# Editing a minibinder against a GspE N-terminal domain

The target was a Phycisphaerales protein annotated as containing the N-terminal domain of GspE, a type II secretion protein.

Target sequence: MSLPIGHLLVHMGVLSDQQRVFILQEQEISGRPFGELAEAMFGVSQKAIESAWAEQYASTTKWVDPTLEIIDPAALALISRRQAWQFRVMPMRYDGSELMICTTRHHLVRALNFCTRHVPATCFFVLAEPETLGESLMRHYAIDGMSREMVRELGFGPVSGELAA

Starting binder, 90 residues: MYYFLMLFIFPHALRRAREDSSSRSAARLLDEARREALRYLRREVRRERRRGSRRGRDSDVYPFLERLLRRLARNPALDAVARQLLRFLR

Predicted complex (target, then binder):
Amino acid sequence: MSLPIGHLLVHMGVLSDQQRVFILQEQEISGRPFGELAEAMFGVSQKAIESAWAEQYASTTKWVDPTLEIIDPAALALISRRQAWQFRVMPMRYDGSELMICTTRHHLVRALNFCTRHVPATCFFVLAEPETLGESLMRHYAIDGMSREMVRELGFGPVSGELAA
Amino acid sequence: MYYFLMLFIFPHALRRAREDSSSRSAARLLDEARREALRYLRREVRRERRRGSRRGRDSDVYPFLERLLRRLARNPALDAVARQLLRFLR
Repeated sequence: MSLPIGHLLVHMGVLSDQQRVFILQEQEISGRPFGELAEAMFGVSQKAIESAWAEQYASTTKWVDPTLEIIDPAALALISRRQAWQFRVMPMRYDGSELMICTTRHHLVRALNFCTRHVPATCFFVLAEPETLGESLMRHYAIDGMSREMVRELGFGPVSGELAA
Repeated sequence: MYYFLMLFIFPHALRRAREDSSSRSAARLLDEARREALRYLRREVRRERRRGSRRGRDSDVYPFLERLLRRLARNPALDAVARQLLRFLR
């Protein structure tokens, strides 16, 4: 199980441990959410709070290789090719009534925002390395003339880019 | 907008707990809780789209999630999971 958001914000260097304790004490009195109090009491940015929550999600969800996953064409059809490449997301299949969507750790916050606005299904996310997601996007949302080099330039290359040179 | 990320986390955590459960009654309770949380999430997403990104300052999300988790904690097989999830609210 992942760390609570307060501990993550301390680990990120955004809060001191004493500030975390002060927020918890105020939370017990007011009932207000930790992130809201962190912003109000100590000026923690929304971006930092969103990053901490994305880290919690990433640590609690599955990592997959989407090139090895079962892909339902009906799931793929829920978004356009442009949306898949723009937001680095690939709907793969339903698990019960919930749509399983693949993205990368880096793009998770943007993918969550996209899906809340544009995907009509209840969904959850699994994570992939950028390279394997890029391969899956090339296979399932092919764009004519897109080379593997162009895909790497979009951020789907290996983690150690100098090795590819 | 960070409150929406919390709503994604809790239904997912309940899903994982359901997958790990060996008790039929615990699994049923986790499924019911997960569906309830997902219904609440969809309502909050629709409300946020109509009102903008600052909705979290007025949200009832935390009281709802707390009541849900305390109900789950009444089952001994779920007590540890529910307490861990309650720590996420803090």

The site was largely helical, with hydrophobic side chains at target W53, Y57 and L112, bordered by strands bearing the acidic D95 and E98. All structures and outcomes were computed, with effects judged by comparing predicted interfaces rather than by measurement. Each candidate was made from the best design so far and compared with it, and edits always refer to the binder.

## Helix 1 and the target's helices and strands

With F8K, predicted binding came out weaker than for the starting design. Binder F8 had rested against target L112 and T116, and the lysine variant could not be placed reliably. A charge was probably ill-suited to this largely nonpolar patch.

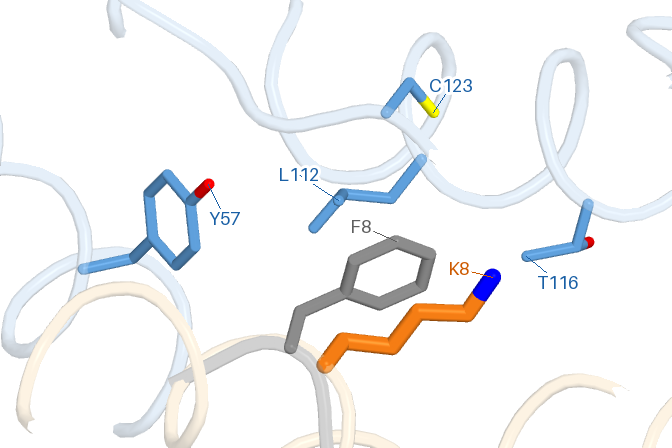
F8K overlaid on the earlier pose near target L112 and T116, with the old side chain gray, the new one orange and target residues blue. Dashes in these pictures mark polar contacts in a single prediction; only those that persist from model to model count as bonds in the text.

R15H+F88G also seemed to hurt binding in the model. R15, in helix 1, had formed salt bridges with target D95 and E98 and touched F124, while F88, in helix 4, had met target S2. The candidate's pose was uncertain, and the two edits could not be separated.

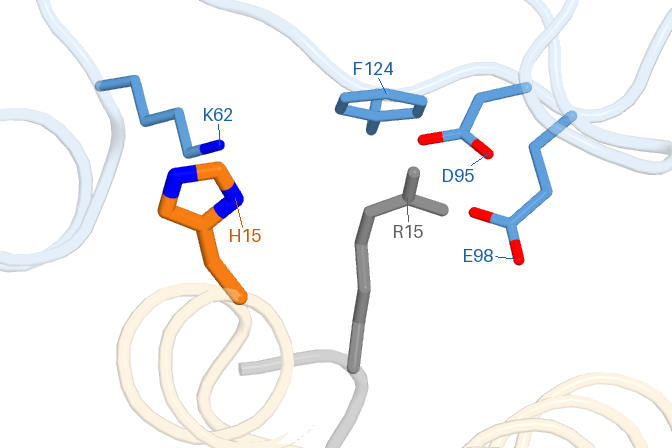
R15H overlaid on the earlier pose near target D95, E98 and F124.

When R15V was applied alone, predicted binding went down, again without a dependable pose. Valine cannot pair with the target's acidic side chains and favors helices less than arginine does. Either could have mattered in this background.

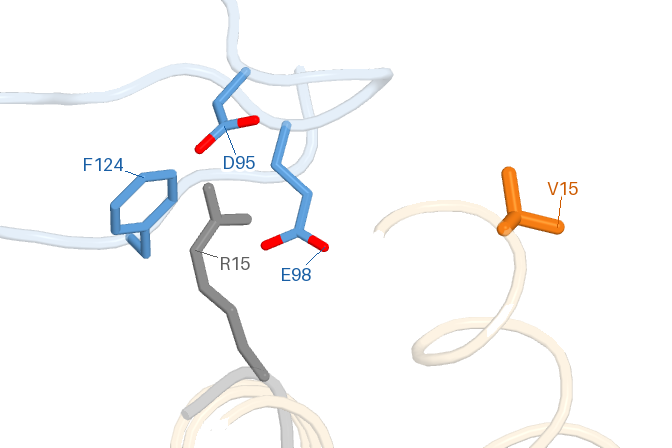
R15V overlaid on the earlier pose near target D95, E98 and F124.

Against the starting design, L5Y+I9M was predicted to bind more strongly, and it became the best design so far. Y5 kept the leucine's contacts with target E50, W53 and L112, reached V109, and hydrogen-bonded to E50 and, through its own backbone, to W53. M9 added target Q56 to the isoleucine's contacts with W53 and Y57. A ring with a polar tip and a long, flexible neighbor plausibly suited this mixed surface, though neither was tested alone.

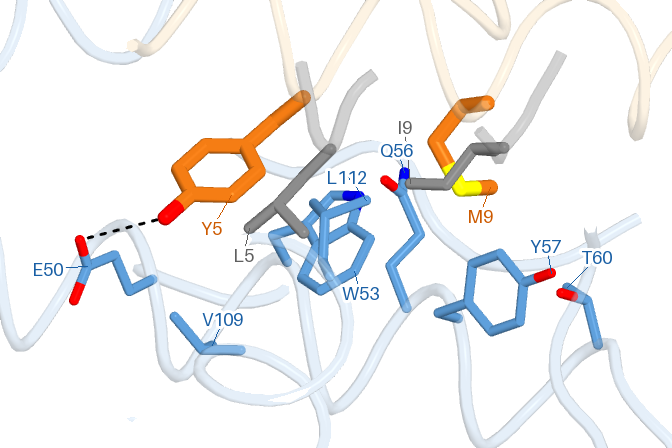
L5Y+I9M among target E50, W53, Q56, Y57 and L112.

## Helix 2 and the chain ends

With L38Y+R90K, predicted binding came out far weaker. L38, in helix 2, had lain against target E98 and T122, and the terminal R90 had formed a salt bridge with target E28. Lysine preserved the charge, so crowding by tyrosine was one possibility, but no reliable pose emerged to check it.

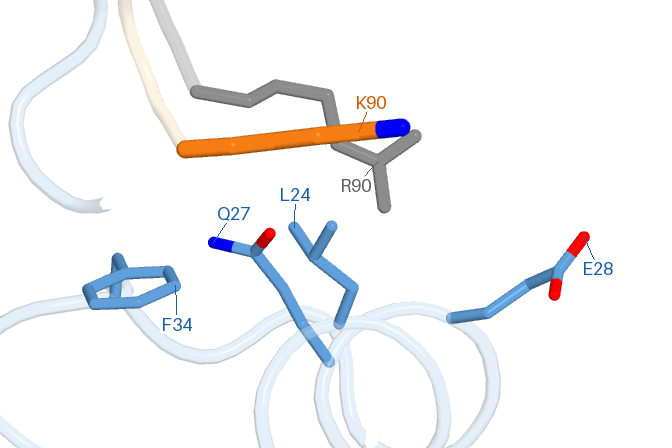
R90K near target L24, Q27, E28 and F34.

A17R+R49Y appeared to hurt modelled binding severely and left the pose unresolved. A17, in helix 1, had no consistent target contact. R49, in helix 2, had hydrogen-bonded to the backbone of target T116 and R117. Tyrosine cannot reproduce arginine's array of hydrogen-bond donors, although A17R may also have contributed.

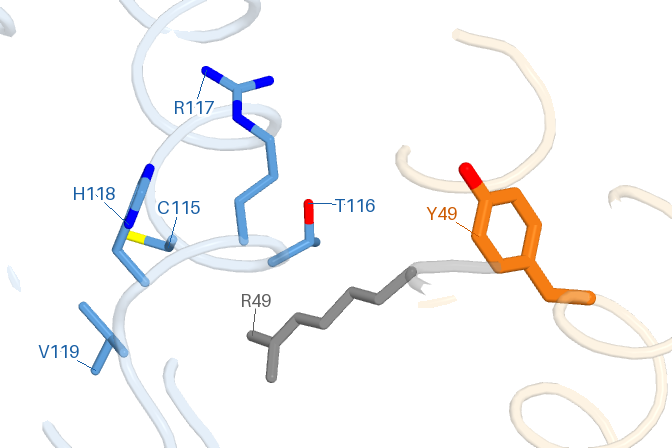
R49Y overlaid on the earlier pose near target T116 and R117.

When Y2K+Y3S was applied at the start of helix 1, predicted binding stayed about flat, and the pair was not kept. Y2 had touched target G35, E36, E39, Q46 and I49 and hydrogen-bonded to E39, whereas K2 touched only W53. Y3 had grazed target P33, and S3 found no regular partner. Binder M9 also lost contact with target W53. The contacts did not explain why these losses cost so little.

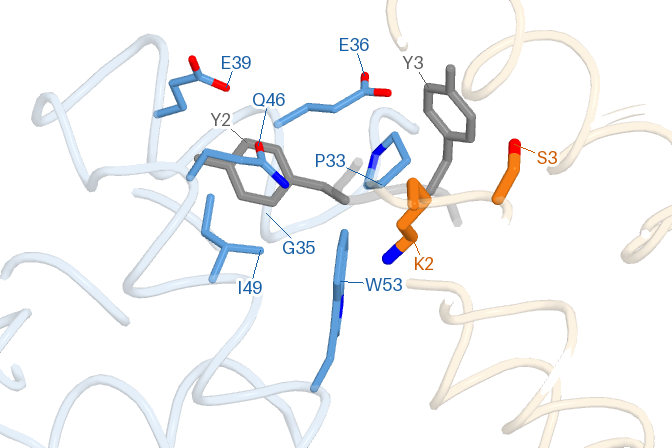
Y2K+Y3S near target P33, E39, I49 and W53.

## The middle of helix 1 and outlying positions

H12N+R87S was predicted to bind more strongly than the best design so far and replaced it. N12 retained the histidine's hydrogen bonds to target T60, though not its packing there. In helix 4, S87 settled against target P4, where arginine had made no lasting contact. Binder R49 gained a hydrogen bond to the backbone of target V119. Smaller polar residues may have allowed a closer fit, but the credit belonged to the pair.

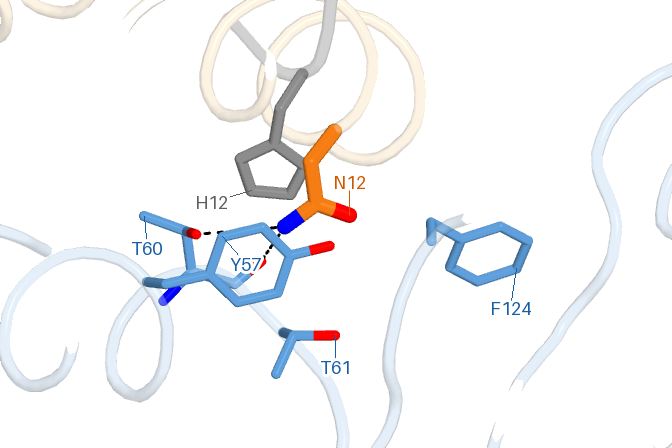
H12N near target Y57, T60 and T61.

With M9F, predicted binding came out weaker. Methionine had spanned target W53, Q56, Y57 and T60, while phenylalanine touched only T60. Binder E19 also came near the like-charged target D95. The rigid ring apparently could not follow the surface as the flexible chain had.

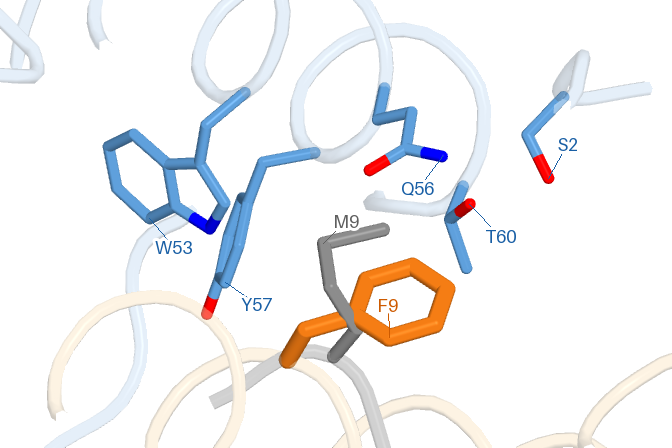
M9F near target W53, Q56, Y57 and T60.

S23D+E66G seemed to help binding in the model and was carried forward. Neither position, in a loop and helix 3 respectively, had a steady target contact before or after. Binder Y5 gained a hydrogen bond to target N113, and binder N12 packed against target T60. Any effect was presumably indirect, and the contacts did not reveal its route.

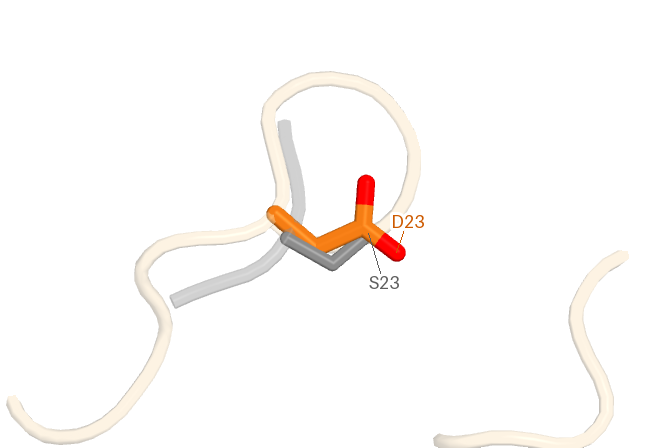
S23D, with no target residue close enough to be drawn.

When F8N was applied, predicted binding fell sharply. Phenylalanine had covered target Y57, L112 and T116, but asparagine reached only L112, and binder M9 and N12 both lost their packing against target T60. Together with F8K, this suggested a need for a large nonpolar side chain.

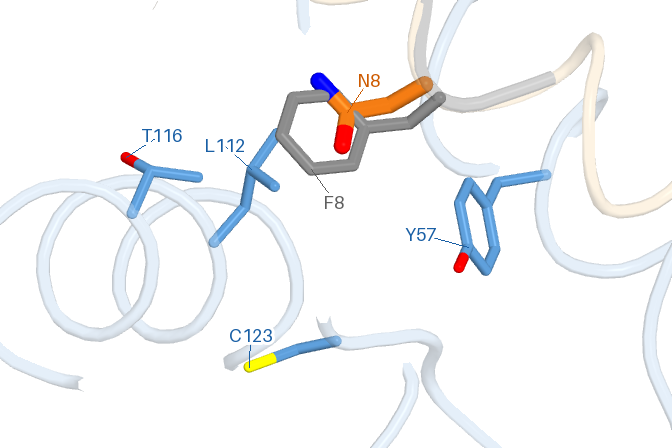
F8N near target Y57, L112 and T116.

Relative to the best design so far, N12E+V45T was predicted to be far weaker, with no trustworthy pose. N12 had packed against and hydrogen-bonded to target Y57 and T60, and V45, in helix 2, had touched target T116. Glutamate lacks the amide's hydrogen-bond donor, and threonine adds polarity at a packing contact, so either could have been responsible.

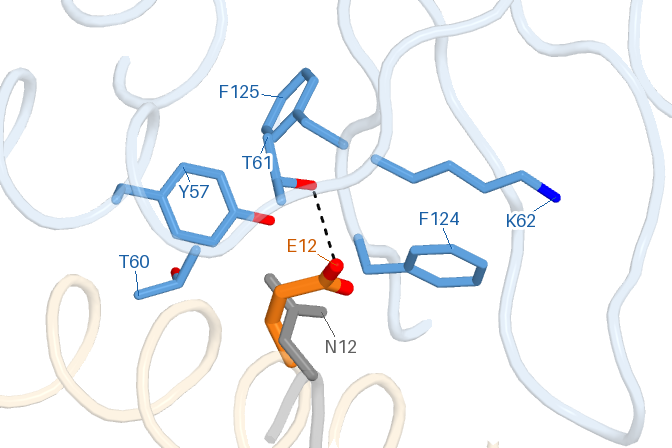
N12E near target Y57, T60 and T61.

With R15T, predicted binding came out about equal, and arginine was retained. Threonine gave up the salt bridge to target E98 and the contact with F124 without replacing them. That charge pair was therefore apparently dispensable here. The contrast with R15V might have reflected the intervening edits, but the contacts did not settle it.

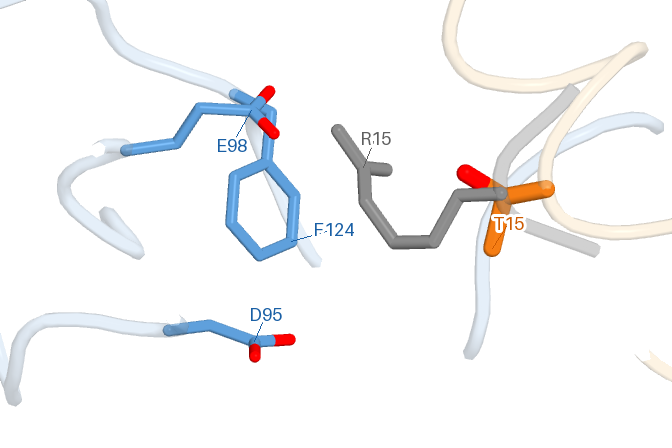
R15T near target D95, E98 and F124.

M9G+R42K seemed to hurt modelled binding. G9 only brushed target Y57, giving up methionine's packing across W53, Q56, Y57 and T60. In helix 2, K42 still touched target T122 but lacked arginine's hydrogen bonds to S97 and T122. Both losses were plausible causes, as was glycine's tendency to loosen helices. New contacts from binder S87 did not compensate.

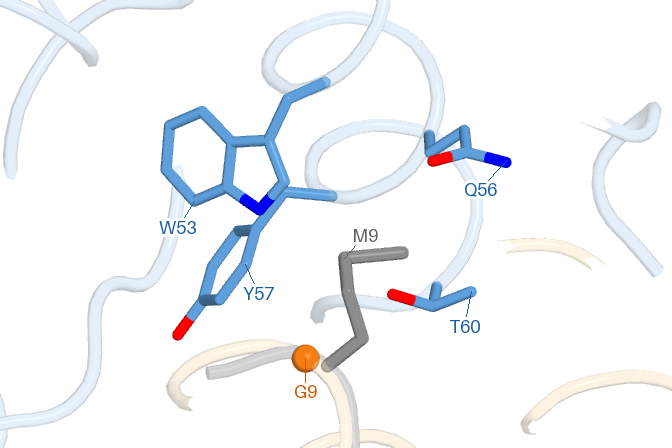
M9G near target W53, Q56, Y57 and T60.

## The target's N-terminal region

When Y3H was applied, predicted binding went up, and the edit was kept. Tyrosine had rested on target P33, whereas histidine had no steady contact. Binder M6 took over at P33, while Y2 reached target Q46 and F8 traded target Y57 for C123. The smaller ring may have let helix 1 reseat, although hydrogen bonds from binder Y5 and N12 were lost.

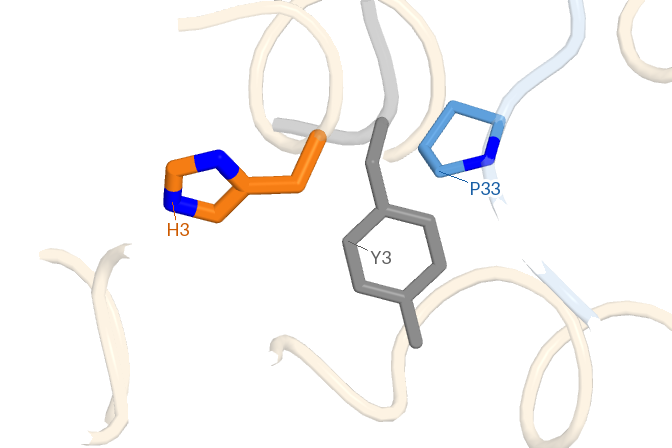
Y3H near target P33.

Compared with the best design so far, M9F+R90V was predicted to be far weaker. F9 lost target W53 and Y57, as it had before, and touched only Q56 and T60. R90 had packed against target L24 and made a backbone-to-backbone hydrogen bond with G6, while V90 merely skimmed L24, Q27 and F34. M9F had been unfavorable alone, so valine's share remained uncertain.

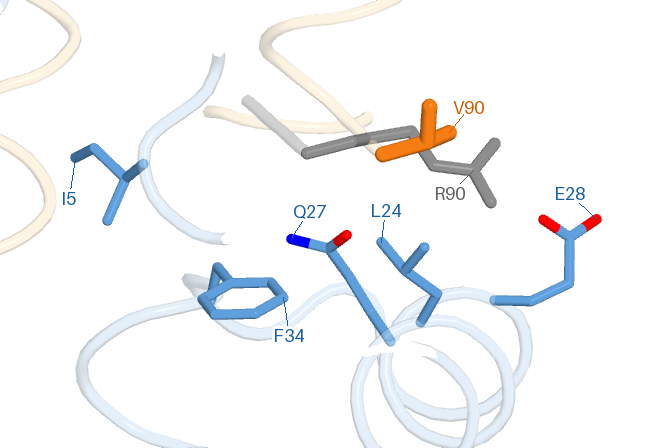
R90V near target L24, Q27 and F34.

With Q84T, predicted binding came out far weaker. In helix 4, glutamine had only lightly touched target M1 and T60, and threonine lightly touched target S2. That small change did not explain the large drop. A β-branched residue may have disturbed the helix and shifted the binder, since its Y2 lost target E39 and Q46 and its M6 lost target P33.

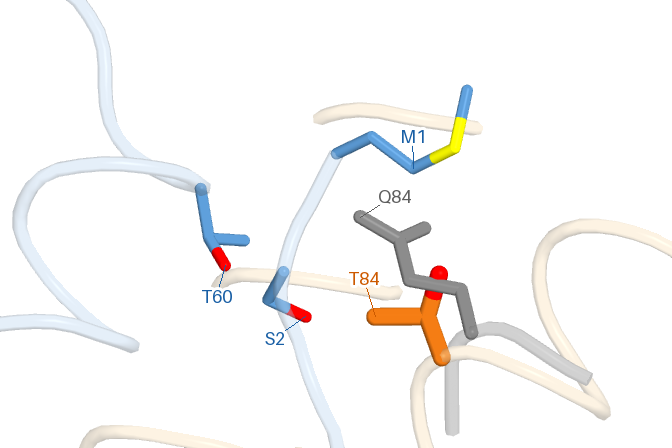
Q84T near target M1, S2 and T60.

## The interface as a whole

The best design overall carried Y3H+L5Y+I9M+H12N+S23D+E66G+R87S. It was predicted to bind far more strongly than the starting design, with a confidently modelled interface.

Final binder: MYHFYMLFMFPNALRRAREDSSDRSAARLLDEARREALRYLRREVRRERRRGSRRGRDSDVYPFLGRLLRRLARNPALDAVARQLLSFLR

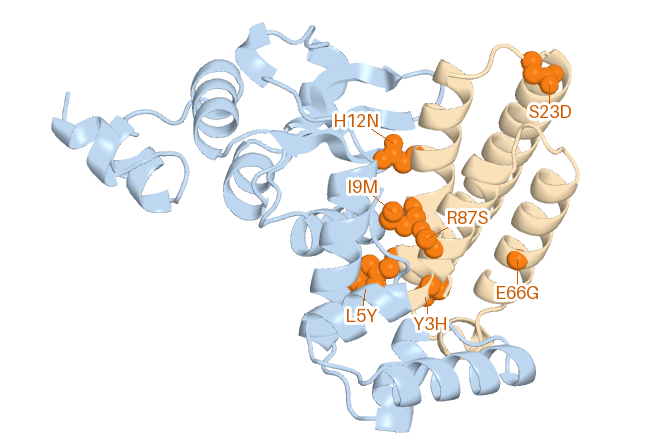
The final complex, with the target pale blue, the binder pale orange and side chains that differ from the start as orange spheres.

The predictions favored an interface carried by helix 1, with a large hydrophobic residue at binder position 8 against target L112, T116, C123 and F125, and flexible methionine at 9 across target W53, Q56 and Y57. The preferred designs also had tyrosine at 5, packing on target W53 and hydrogen-bonding to E50, and neutral asparagine at 12 beside target Y57 and T61. Each of those two arrived with a partner edit.

Around this core, the predictions favored histidine over tyrosine at binder position 3 and glutamine over threonine at 84. Paired edits gave more tentative support to arginine at 49 for the backbone around target T116, to L38, R42 and V45 along helix 2, and to S87 and R90 near the target's N-terminal region. Binder Y2 and R15 made visible contacts, yet each could be replaced in at least one candidate at little predicted cost.

The clearest changes to avoid, according to the predictions, were a charged or small polar residue at binder position 8, phenylalanine at 9 and threonine at 84.